Substitutions in a minibinder against a putative HD phosphohydrolase

The target was a bacterial putative HD phosphohydrolase: MNPTTLDEVLRTYREHGHLHYGEDVTELEHALQCAVIAEEAGEPPEVVAAALLHDYGHLCHRMGERIADEGVDARHEDIGYEKLKGLFVEEIADACRLHVAAKRYLCWKEAAYGDGLSEASQRSLRLQGGPMSEVEAEEFERERHFDLAVRVRRYDDMGKVAGMVTPGLDAFVPLLKTFISSGA

The starting design was a minibinder of 66 residues: SLEAFKAAVIEDARERGFSPKAIRQLHRKLQVYIDFAKSVKGNSPKAQKMLKRIASFYVKQVLKRQ

The two are predicted to dock like this:
């Protein structure tokens, strides 16, 4: 298996970032909005980069942008994790792996949270197992990158604004380079 | 305030004939921004200004689709 490179990641966004997964924004627009919102909220660079990259797996799975409407869980968080773990430092790959769990956690932790999810996120939540149980939530709270995952999930929820203007992908390349692992 | 903004937007949406489902979705989406505004990260003046801008833009998009 060939290791993932930054050039491949950028190319993937440019070639497949036009896809929608039930939202009013493309995957590229969503990624950029999440990063910009995190940056403007004053988050550290790792959170900004994690917010940008958290949905990368949707660009990789090739199952079609309507897969959740067909009742299939694409497991994009696992695909993104596997693709990025050899390129970026662990917290960035973990942001991919954990952002669905963070959604399920917040549904358990905050009584009104699930009602605020987009229709696409509510549909995928049902396929992903629904709100966490208390036991699952307690286990998730022990994740090394628990706090990062929950913070990324908040930006995920906000970064769905059709027509919102952001910098382009190239503006974030210097940021992404700072999180490439030395083993990449 | 974002609370006052939400109240005005919901009233305007009702006057425009939005369905009960559309009203709930609009309410819940704006509440996401309000809830973040109450958090430590969202409470700064910079974050508050950003949230007002994003919430206003979201509403503009929703109203255009109706």

All structures and effects on binding described here were computed rather than measured.

With K to R at position 41, the predicted interface was far worse than that of the starting design, which remained the template. In the binder's loop, K41 had hydrogen-bonded to the backbone of target G42 and rested against E43, near the like-charged R151. The variant could not be placed reliably, leaving the cost of this conservative substitution unexplained.

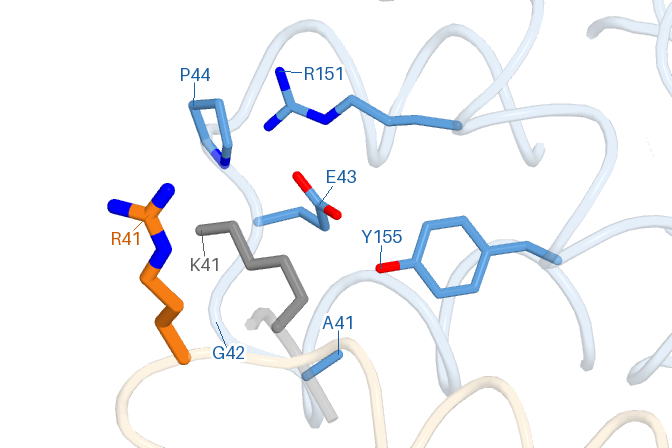
K to R at position 41, overlaid on the earlier pose, with the old side chain in gray, the new in orange, and target residues including G42, E43 and R151 in blue. Throughout, dashed lines are the polar contacts of just the one model drawn; a bond that most other predictions lack is treated as absent in the text.

For predicted binding, V to R at position 32 was strongly detrimental. V32, in helix 2, had lain against target G116 and D157, and no dependable pose emerged with arginine. A long, charged side chain may not have fitted so near the target backbone.

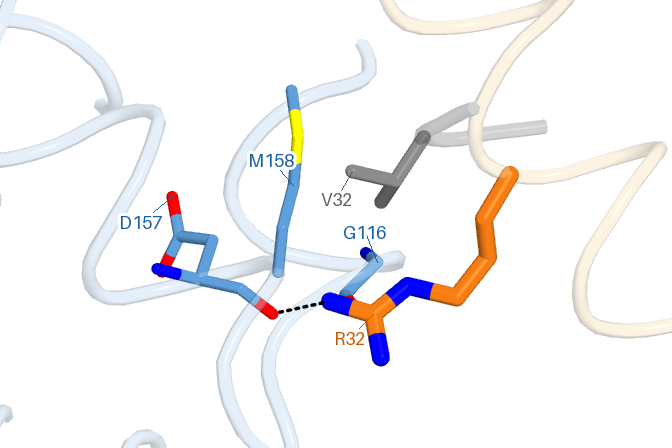
V to R at position 32, with target G116, D157 and M158.

With Q to K at position 25 and R to A at position 65, the modelled interaction was severely undermined. Q25 in helix 2 had hydrogen-bonded to target E119, while R65 in helix 3 had only grazed target D24. The binding mode became uncertain, and neither substitution could be blamed separately.

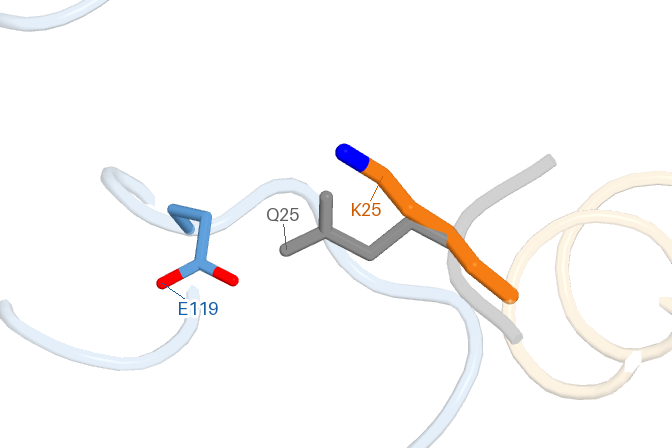
Q to K at position 25, with target E119.

The variant with F to L at position 57 had a higher estimated affinity than the template and replaced it. In helix 3, leucine kept the contacts with target V161 and M164 but gave up G163, while binder I54 shifted from target I37 to V161. The smaller aliphatic side chain may have fitted this nonpolar patch more comfortably.

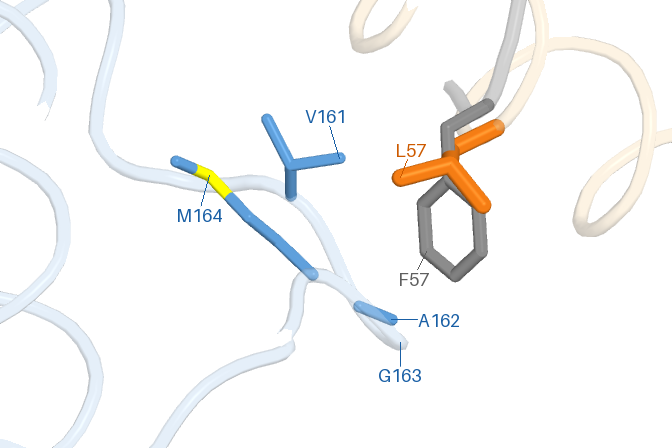
F to L at position 57, with target V161, G163 and M164.

Combining V to P at position 32 with Y to L at position 33 gave a better predicted interface, and both were carried forward. V32 had only brushed target G116 and M158 in the template, whereas proline sat against G116 and D157, and leucine preserved the packing against target M158. Elsewhere in helix 2, R28 and Q31 met target G116, and K29 formed a salt bridge with target D24. The helix may have settled differently, although the two contributions were not separated.

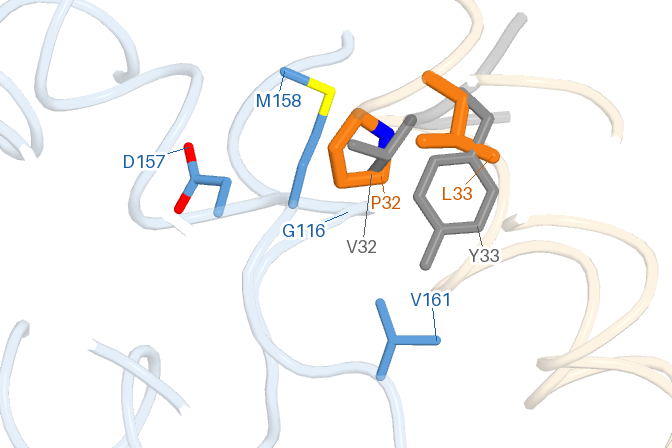
V to P at position 32 and Y to L at position 33, with target G116, D157 and M158.

As far as binding went, I to V at position 54 with Y to F at position 58 was predicted to be detrimental. Both helix 3 positions still touched target V161, but the shorter valine no longer reached target I37. Either that loss or removal of the tyrosine hydroxyl could have mattered.

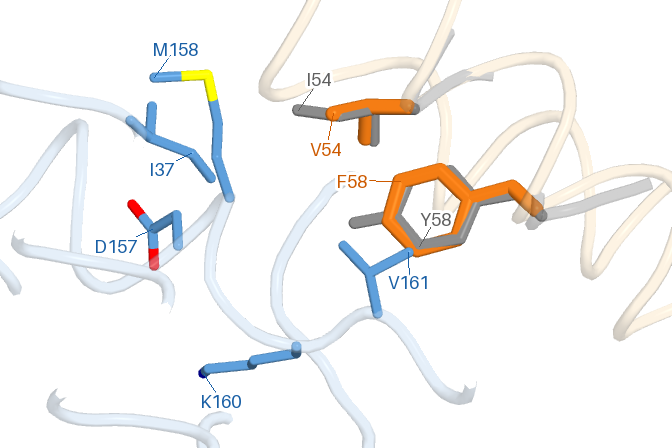
I to V at position 54 and Y to F at position 58, with target I37, M158 and V161.

After P to K at position 32 and F to Y at position 36, the computed interaction was greatly weakened. P32 had contacted target G116 and D157, and F36 had nestled among target A41, Y155 and M158. No convincing complex was obtained, perhaps because lysine was too long or the added hydroxyl suited a largely nonpolar site poorly.

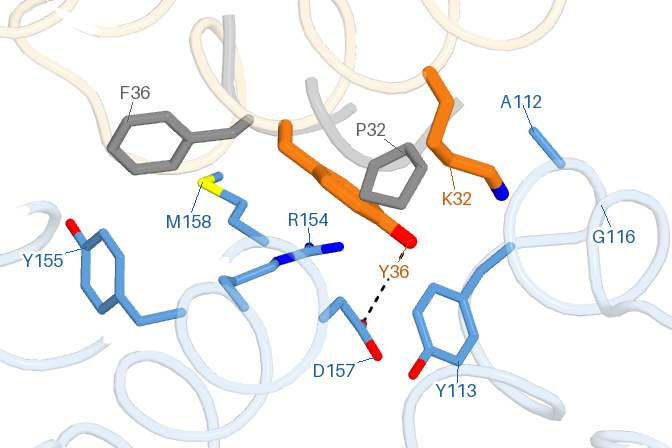
P to K at position 32 and F to Y at position 36, with target G116, Y155, D157 and M158.

The variant with D to N at position 35 and Y to H at position 58 had a higher estimated affinity and became the template. Asparagine removed a negative charge near target E110 and lightly touched target A112, Y113 and R154. Histidine stayed against target V161, while binder Q61 lost a hydrogen bond to target D24. Relief of charge repulsion was a plausible explanation, but it was not tested alone.

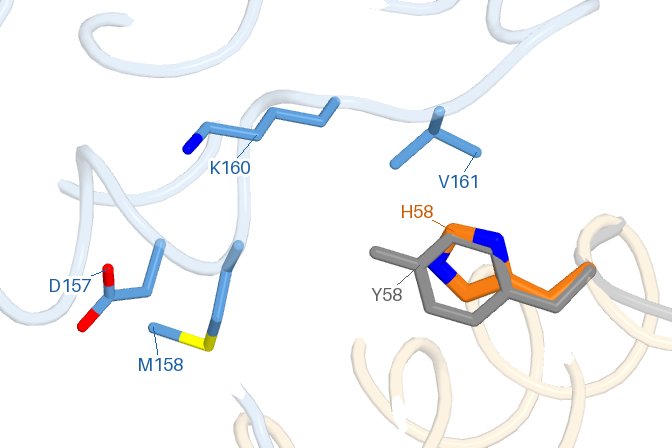
Y to H at position 58, with target M158, K160 and V161.

With L to F at position 57 and H to Y at position 58, the predicted interface was worse than the template's. Phenylalanine added target G163 to its contacts with V161 and M164, and tyrosine added a hydrogen bond to the backbone of target M158. These gains did not explain the decline.

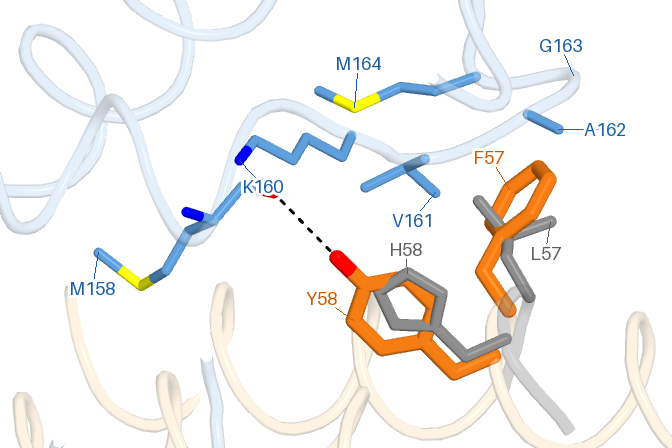
L to F at position 57 and H to Y at position 58, with target M158, V161, G163 and M164.

For modelled binding, K to G at position 41 with G to N at position 42 was neutral, and the template was retained. The lysine's contacts with target G42 and E43 disappeared, and neither new loop residue engaged the target steadily. Removing the charge near target R151 may have compensated, as may new contacts from binder S39 to target R154 and binder Q31 to target D115.

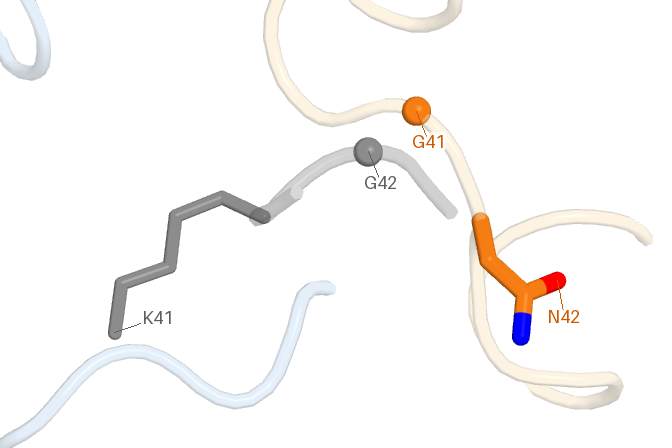
K to G at position 41 and G to N at position 42, with the old binder overlaid on the new pose.

Changing K to A at position 52 left the predicted interaction undisturbed, and the substitution was not kept. Neither side chain at this helix 3 position made lasting contact with the target.

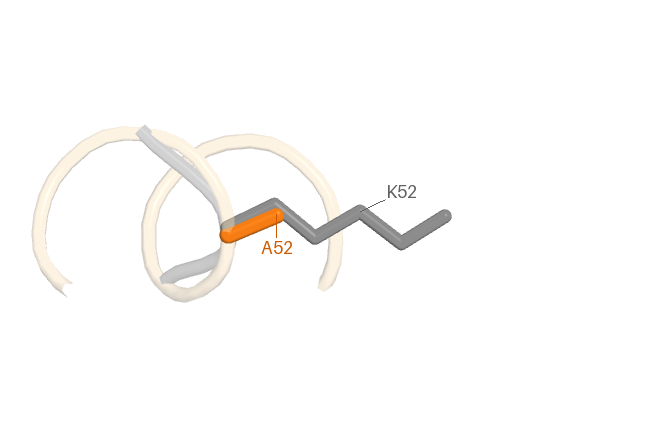
K to A at position 52, with no target residue near enough to draw.

With N to Q at position 35 and K to V at position 41, estimated affinity was close to that of the template, which stood. Glutamine reached target E110 with a hydrogen bond, while valine lay against target A41 and E43 without the lysine's bond to target G42. Gains and losses may have balanced.

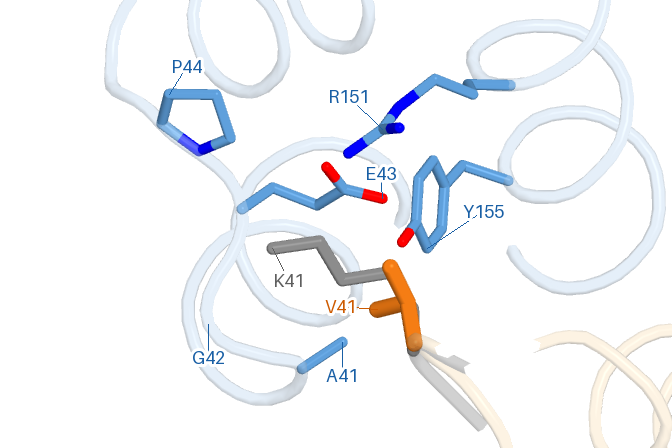
K to V at position 41, with target A41, G42, E43 and R151.

Pairing N to D at position 35 with L to F at position 57 gave a worse predicted interface. Aspartate only skimmed target R154, phenylalanine traded target M164 for A162 and G163, and binder P32 lost target G116. The result was consistent with the earlier preference for leucine, although the restored negative charge may also have contributed.

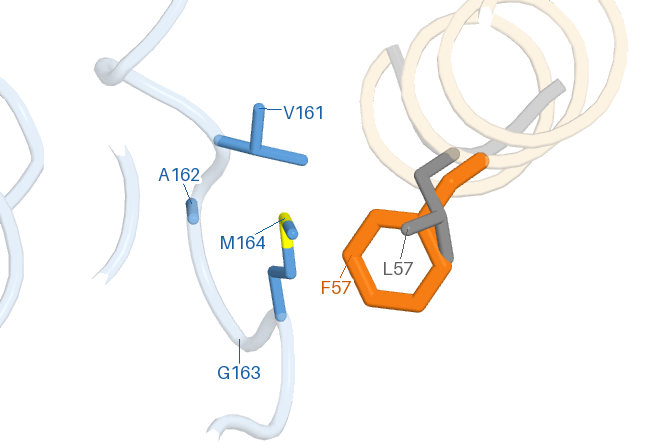
L to F at position 57, with target V161, A162, G163 and M164.

In terms of binding, H to K at position 27 with I to L at position 54 was predicted to be neutral and was not adopted. Position 27 lost its contact with target D115, which binder Q31 picked up. Leucine kept target I37 and exchanged V161 for M164, suggesting some latitude in hydrophobic shape.

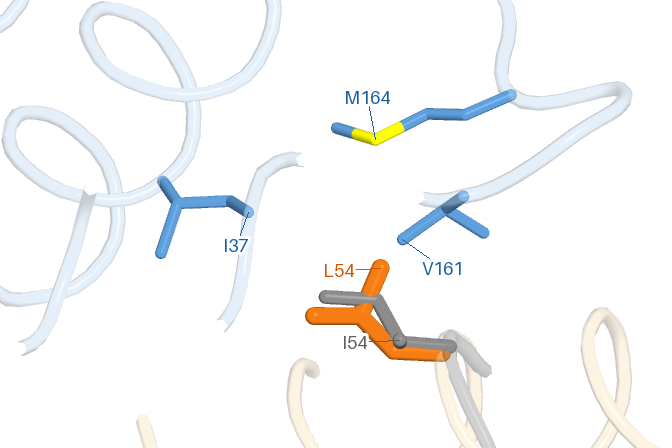
I to L at position 54, with target I37, V161 and M164.

After K to H at position 41, the modelled interaction was essentially unchanged, and the template stayed. Histidine leaned on target R151 instead of G42 and E43, while binder H27 and K29 gained hydrogen bonds to the target backbone. The lysine's own hydrogen bond again appeared dispensable.

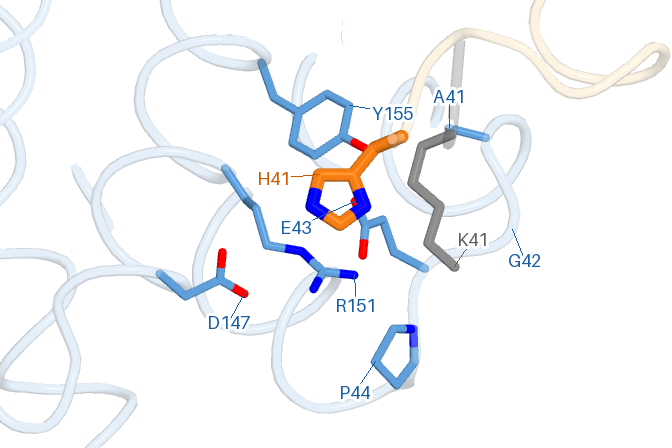
K to H at position 41, with target G42, E43 and R151.

The variant with L to V at position 33 had a lower estimated affinity than the template. Leucine had packed against target M158, which valine scarcely reached. This helix 2 position probably needed the longer side chain to cover the methionine.

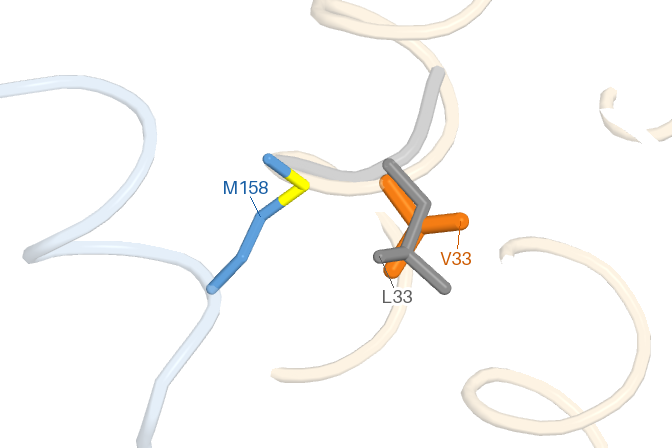
L to V at position 33, with target M158.

With I to V at position 54 alone, the predicted interface about equalled that of the template, which was kept. Valine held target I37 but lost V161, and among other shifts binder M50 gained target M158. This tolerance suggested that Y to F at position 58 had contributed to the earlier paired loss, although the templates differed.

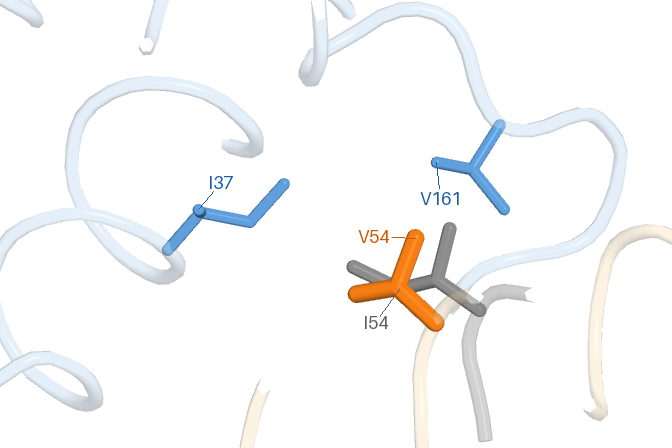
I to V at position 54, with target I37 and V161.

For computed binding, K to G at position 29 with R to K at position 65 was neutral and was not retained. Both salt bridges to target D24 vanished, binder P32 lost target G116, and binder H27 gained a hydrogen bond to the backbone of target D115. The salt bridges apparently contributed little overall.

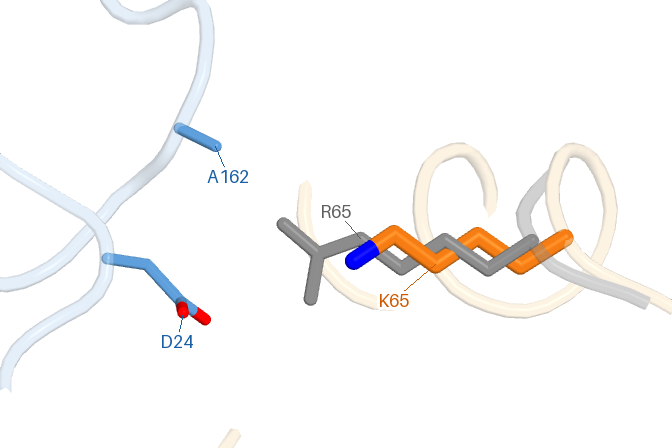
R to K at position 65, with target D24 and A162.

The best design was predicted to bind far better than the starting one and carried P32, L33, N35, L57 and H58 as its substitutions: SLEAFKAAVIEDARERGFSPKAIRQLHRKLQPLINFAKSVKGNSPKAQKMLKRIASLHVKQVLKRQ

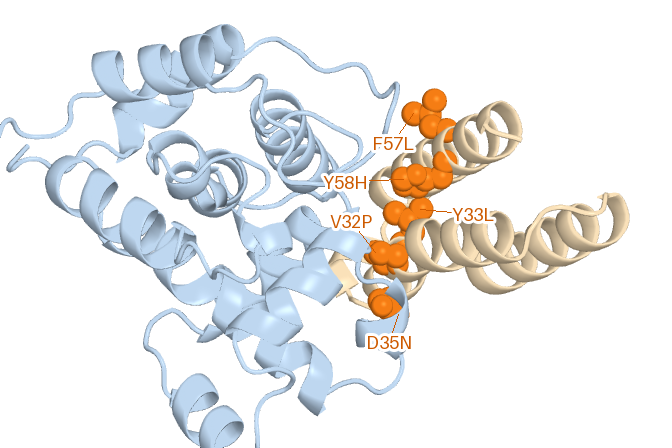
The final complex, with the target in pale blue, the binder in pale orange and the substituted side chains as orange spheres.

Taken together, the predictions favored a largely nonpolar interface carried by two binder helices. In helix 2, this meant a compact residue such as proline at position 32 against target G116 and D157, leucine at 33 to reach target M158, and phenylalanine at 36 among target A41, R154, Y155 and M158. In helix 3, M50 covered target I37 and E40, position 54 accepted several aliphatic side chains, and leucine was preferred at 57 against target V161 and M164. A neutral amide at 35 and histidine at 58 were favored as a pair.

The predictions argued against long, positively charged residues at binder position 32, valine at 33, phenylalanine at 57, and arginine at the otherwise tolerant position 41. Lysine at 25, tyrosine at 36, phenylalanine at 58 and alanine at 65 were tried only in pairs that fared worse, so their individual costs remained uncertain. Overall, predicted binding seemed to depend more on side-chain fit than on additional hydrogen bonds or salt bridges.